Designing a nanobody against the Mapvirus tail terminator

A phenylalanine at the end of a helix is the landmark of this site on the Mapvirus tail terminator. Around its aromatic ring lie aliphatic side chains from helices and loops, bordered by acidic residues.

The target sequence, possibly a single domain of the protein: MKTLLFPRPKLLARTFLKEQLPAFGADMPVEHRNPDPLPERWVRLDTESGPQTLGTLDVFITAYIYNKRDSSQAEEDSGLVRSLMHDAPGVAIPYPGGPADFPWVVRSRHISGPSDLGDEDLPGASMYRVITQWTLHYLKEIST

The starting binder, a nanobody (VHH): EVQLVESGGGLVQAGGSLRLSCVASGIGPLSATLAWYRQPPGNERDWVATILGSITRYADSVKGRFTVSRDNAKNTLYLQMNSLEPEDTATYYCWDNGRKIWGQGTLVTVSS

Nothing here was measured: structures and outcomes alike are computed predictions. Residues are numbered sequentially along each chain, without an antibody numbering scheme.

In the starting model, the landmark, target Phe24, is surrounded by the binder's framework Trp47 and CDR2 residues Thr50, Leu52, Ile55 and Arg57. Trp47 and Thr50 also hydrogen-bond to the backbone of target Ala23. CDR1 reaches target Gln20 and Val91, while CDR3 meets Glu19 and Ala23. Each candidate is made from the running best, initially this design, and compared with it.

1. Leu52→Ser + Gly98→Arg is far inferior by the score. In CDR3, Arg98 gains contacts that glycine lacks, touching target Pro94, hydrogen-bonding to the Ala100 backbone and forming a salt bridge with Asp101. Ser52, however, keeps leucine's contact with target Phe24 but loses Val91. The lost hydrophobic cover may outweigh the gains, although this pair alone cannot separate the effects.

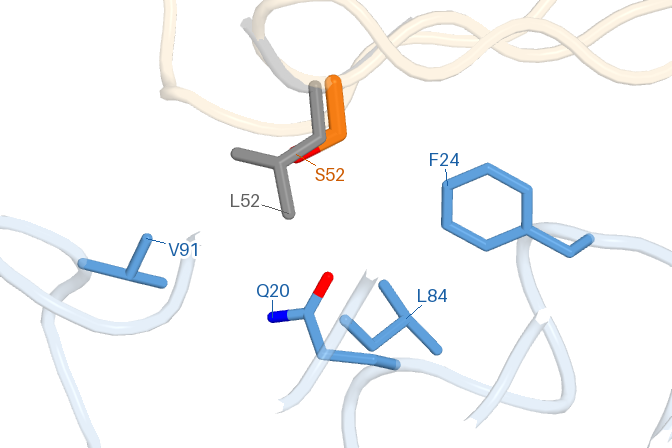
Leu52→Ser near target Phe24 and Val91, with the old side chain gray, the new one orange and target residues blue. Here and below, any dashes link polar atoms that lie close in one sampled model; some don't hold up in repeat predictions, and the text doesn't count them.

2. Ala32→Tyr + Thr33→His also scores as far inferior to the start. In CDR1, Ala32 rests against target Val91 and Thr33 hydrogen-bonds to Gln20. With both replaced by rings, the binder cannot be placed reliably. Crowding and loss of the hydrogen bond are both plausible causes.

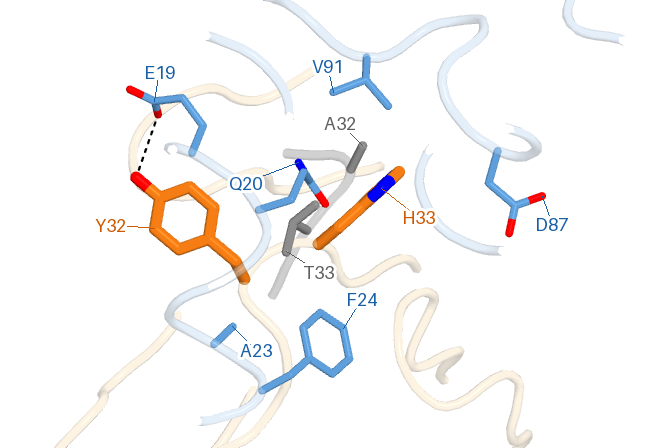
Ala32→Tyr + Thr33→His, with target Gln20, Phe24 and Val91.

3. Arg57→Asn gives a markedly inferior candidate. Arginine lies along target Phe24 and Leu80 and forms a salt bridge with Glu76, although it also sits near the like charge of target Arg41. With asparagine the binding geometry is uncertain. Arginine's reach and charge appear to be worth more than any repulsion they bring.

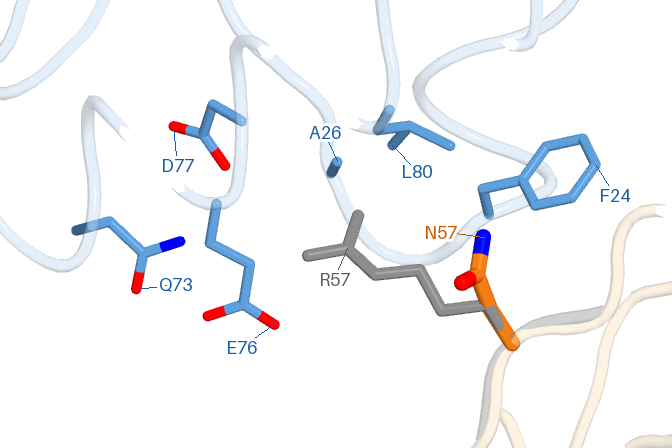
Arg57→Asn, laid onto the earlier design's pose, near target Phe24, Glu76 and Leu80.

4. With Leu52→Trp, the candidate is far inferior by the score. Leucine fits against target Phe24 and Val91, whereas the tryptophan variant yields no dependable arrangement. Both side chains are hydrophobic, so the likely difficulty is the size and rigidity of the indole ring.

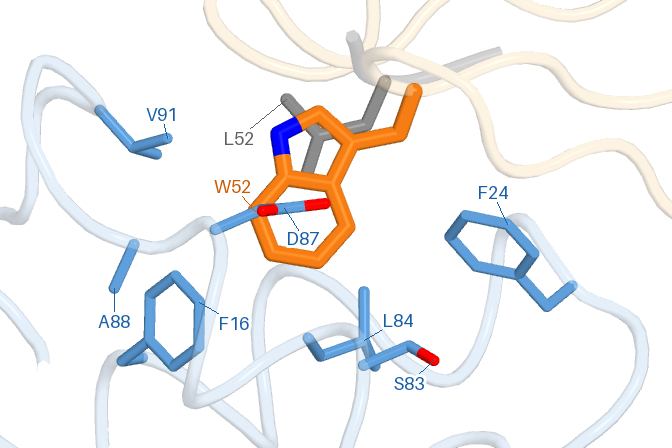
Leu52→Trp among target Phe24, Leu84, Asp87 and Val91.

5. Lys100→Arg is inferior by the score. Either residue at this CDR3 position forms a salt bridge with target Glu19, so the contacts do not explain the difference. Preserving a charge does not guarantee an equivalent design.

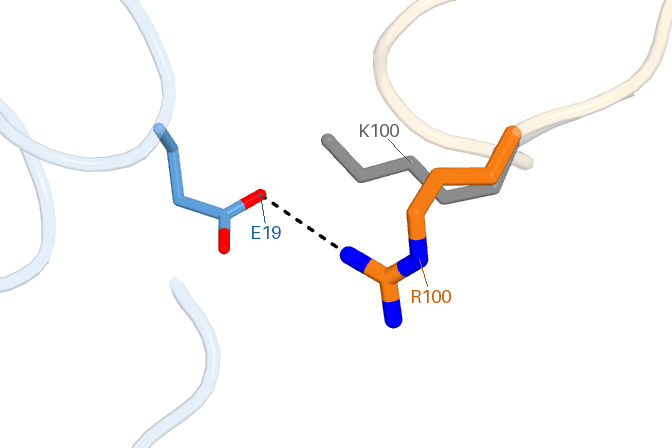
Lys100→Arg opposite target Glu19.

6. Thr50→Leu proves greatly inferior to the running best. Threonine touches target Ala23 and Phe24 and hydrogen-bonds to the Ala23 backbone. Leucine is larger and has no hydroxyl, which may explain why the prediction no longer settles on a trustworthy complex.

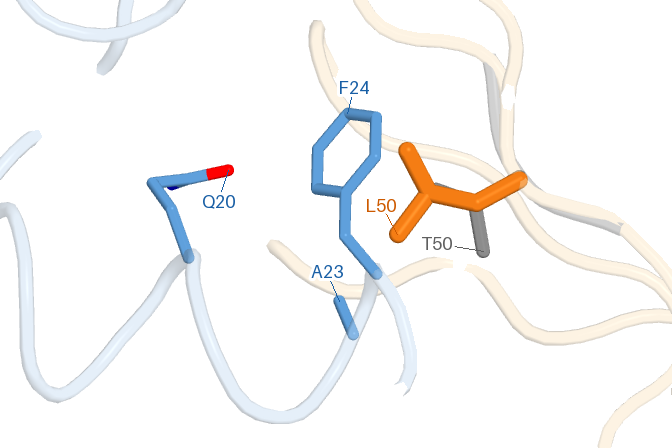
Thr50→Leu, laid onto the earlier design's pose, beside target Gln20, Ala23 and Phe24.

7. By the score, Ile51→Tyr is far inferior. This CDR2 isoleucine only grazes target Phe24, and tyrosine makes no consistent target contact. Binder Ser54 even gains a hydrogen bond to target Asp87, so the contacts leave the decline unexplained. Position 51 may instead support the shape of CDR2.

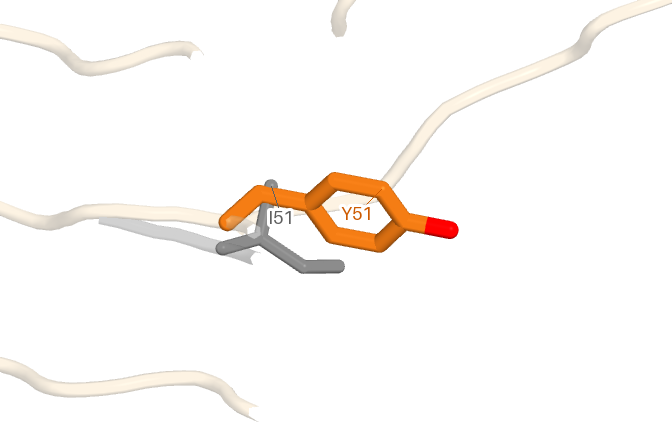
Ile51→Tyr, with no target residue close enough to be drawn.

8. Ala32→Ser + Gly98→His is superior by the score and becomes the running best. Ser32 retains alanine's contact with target Val91. Where glycine has no lasting partner, His98 leans against target Ala92 and hydrogen-bonds to Asp101 and the Ala100 backbone. Engaging this loop is a plausible source of the gain, but neither mutation is tested alone, and both are carried forward.

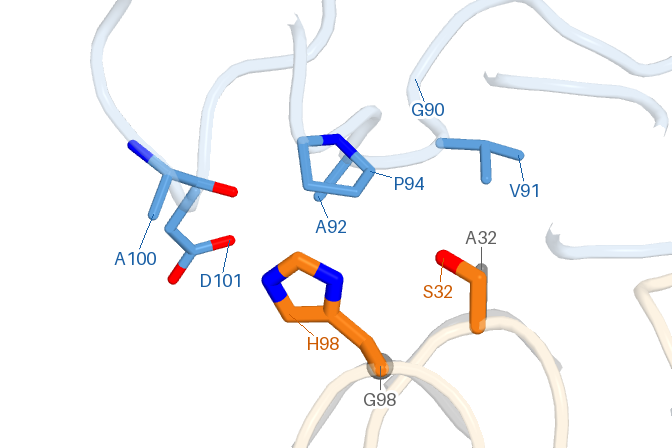
Ala32→Ser + Gly98→His, with target Val91, Ala92, Ala100 and Asp101.

9. Ser32→Asn + Lys100→Ser is far inferior to the new running best. The pair enlarges the side chain next to target Val91 and removes the charge that pairs with Glu19, and the binder's placement becomes doubtful. Either change could be responsible.

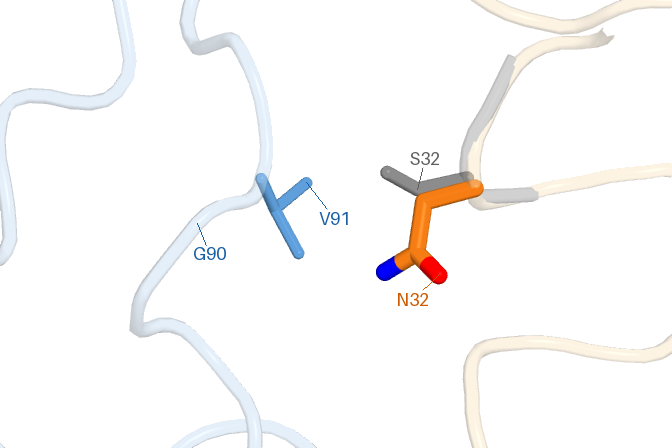
Ser32→Asn, laid onto the earlier design's pose, beside target Gly90 and Val91.

10. Asn97→Leu + His98→Tyr scores as inferior. Leu97 still touches target Ala23 but lacks asparagine's hydrogen bond to the Glu19 backbone. Tyr98 lies against target Ala92 and Asp101 without histidine's hydrogen bonds. Together the mutations trade polar bonds for simple contact, which suggests that this part of the target is better served by hydrogen-bond donors suited to its geometry.

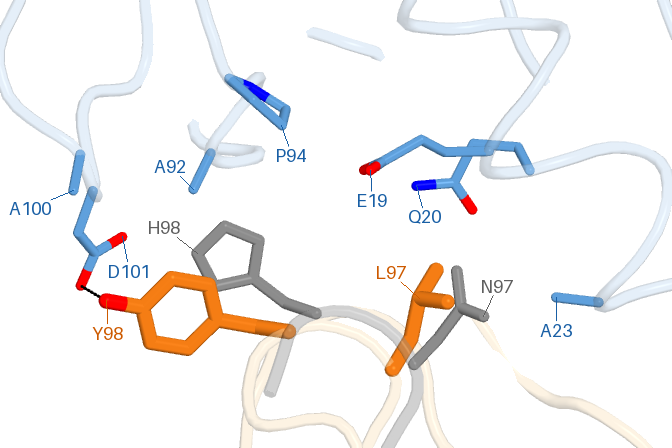
Asn97→Leu + His98→Tyr near target Glu19, Ala23, Ala92 and Asp101.

11. The candidate carrying Ser32→Arg + His98→Val is inferior by a wide margin. No credible docking arrangement emerges, so any explanation rests on the old contacts. Arginine may be too large beside target Val91, and valine's side chain cannot hydrogen-bond to Ala100 or Asp101.

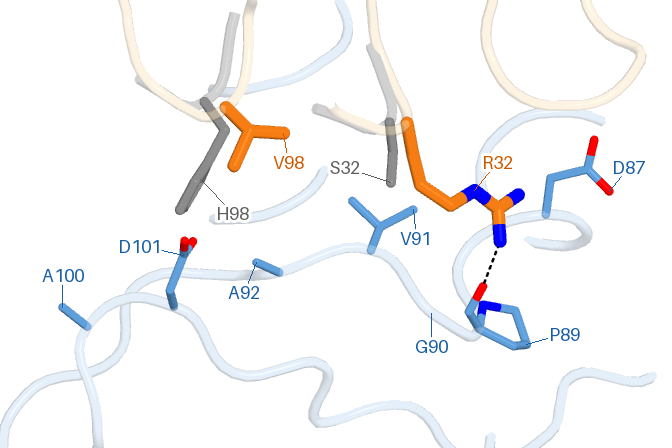
Ser32→Arg + His98→Val, with target Val91, Ala92, Ala100 and Asp101.

12. Leu52→Phe is far inferior by the score. Locally the ring adds target Leu84 and Asp87 to leucine's partners, Phe24 and Val91, and binder His98 gains a hydrogen bond to target Glu19. However, the salt bridges from binder Arg57 to Glu76 and from binder Lys100 to Glu19 disappear, as does the contact of binder Ile55 with Asp87. The larger residue seems to be accommodated at the expense of the wider interface.

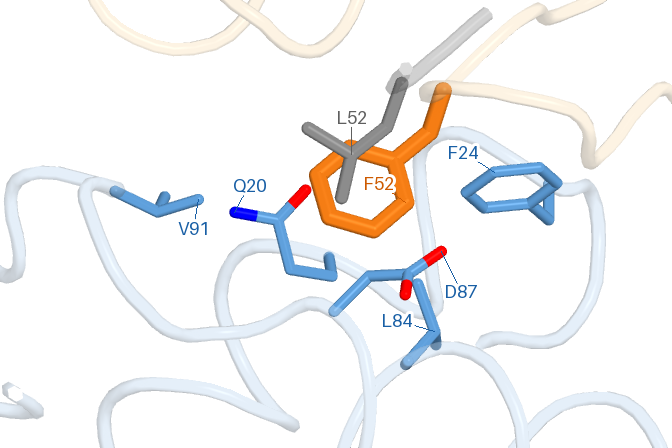
Leu52→Phe among target Phe24, Leu84, Asp87 and Val91.

13. Ile55→Leu yields a superior score, and this candidate becomes the running best. Leucine keeps the contacts with target Phe24, Ser83 and Leu84 but no longer touches Asp87. Moving the branch point one carbon outward may fit the helix surface better, or draw a nonpolar group away from a carboxylate that prefers water.

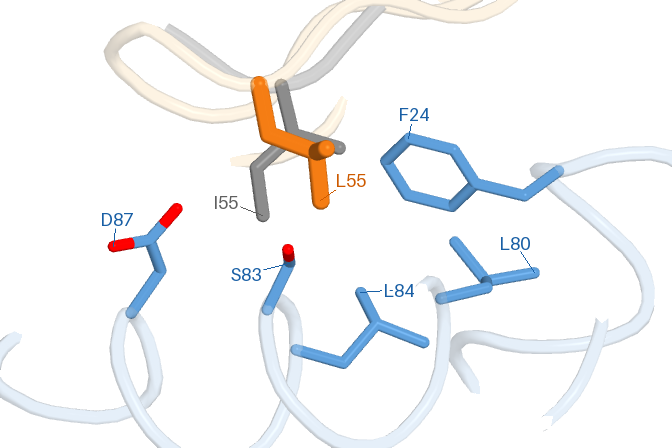
Ile55→Leu beside target Phe24, Ser83, Leu84 and Asp87.

14. Ser32→Thr + Leu52→Ile is far inferior to that design. The binder shifts: Thr32 meets target Asp87 instead of Val91, and position 52 leaves Phe24, Asp87 and Val91 for Ser83 and Leu84. Binder Thr33 switches its hydrogen bond from target Gln20 to Asp87. Binder Trp47 and Thr50 lose their bonds to the Ala23 backbone, which binder Tyr37 now engages, while binder Ala35 touches Phe24. Both new residues branch next to the backbone, which may disturb a close fit, but their individual effects are unresolved.

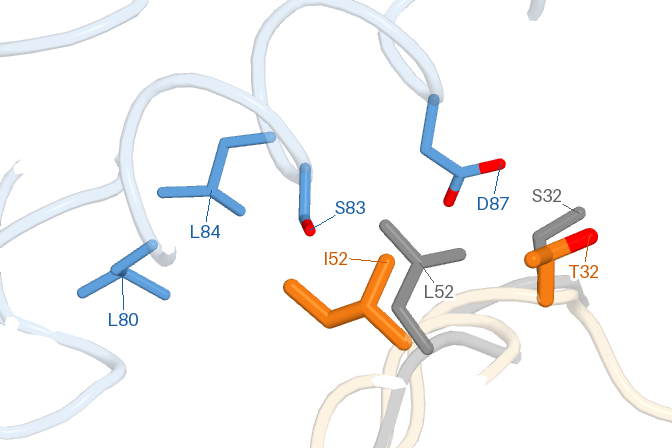
Ser32→Thr + Leu52→Ile, with the old binder laid onto the new pose, near target Ser83, Leu84 and Asp87.

15. His98→Arg is about level by the score, so histidine stays. Both residues touch target Pro94 and Asp101 and hydrogen-bond to the Ala100 backbone. Arginine gives up Ala92 and forms salt bridges with Glu19 and Asp101, for no net gain. Its acceptability here points to Leu52→Ser as the likelier liability in the first candidate, although the backgrounds differ.

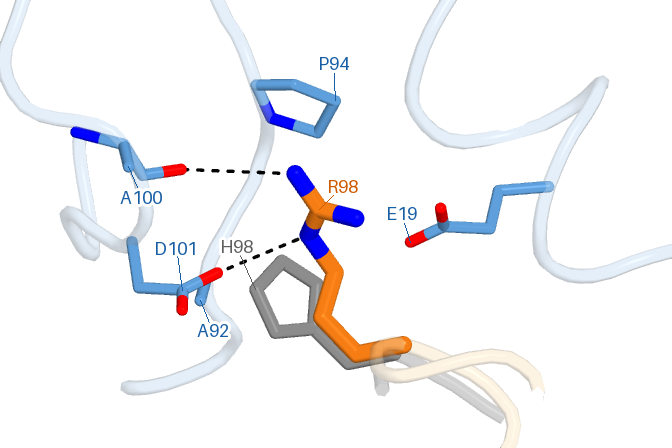
His98→Arg with target Glu19, Ala92, Pro94, Ala100 and Asp101.

The best design overall is candidate 13, which carries Ala32→Ser + Ile55→Leu + Gly98→His. It is superior to the start by the score, and its interface is predicted with confidence.

Its sequence: EVQLVESGGGLVQAGGSLRLSCVASGIGPLSSTLAWYRQPPGNERDWVATILGSLTRYADSVKGRFTVSRDNAKNTLYLQMNSLEPEDTATYYCWDNHRKIWGQGTLVTVSS

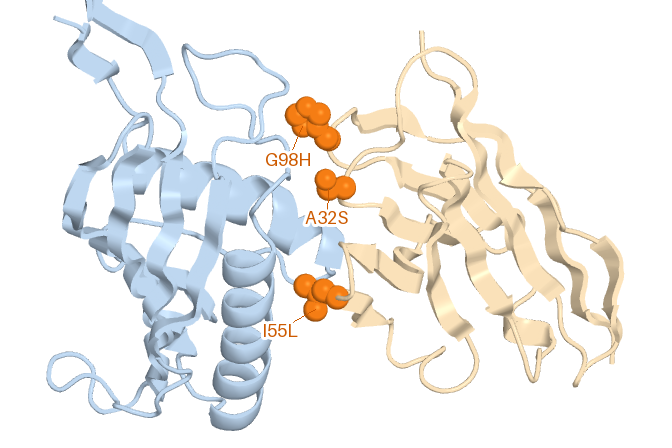
The final complex, with the target pale blue, the binder pale orange and the side chains that differ from the start as orange spheres.

Against this target, the predictions favor a binder that encloses Phe24 with Trp47, Thr50, Leu52, Leu55 and Arg57. Shape appears to matter as much as hydrophobicity: leucine is preferred to aromatic rings at position 52 and to isoleucine at 55. Position 50 favors the small, hydrogen-bonding threonine over leucine, and position 57 a long cationic side chain that reaches target Glu76.

Around that core, the predictions favor a small residue at binder position 32 against target Val91, Thr33 facing Gln20, and Asn97 and Lys100 facing Glu19. At position 98, histidine or arginine can hydrogen-bond to the target loop bearing Ala100 and Asp101. The changes to avoid are added bulk at binder positions 50 to 52, shortening Arg57 and exchanging Lys100 for arginine. Enlarging positions 32 and 33 or stripping polar bonds from CDR3 also looks unfavorable, though that evidence comes only from paired mutations.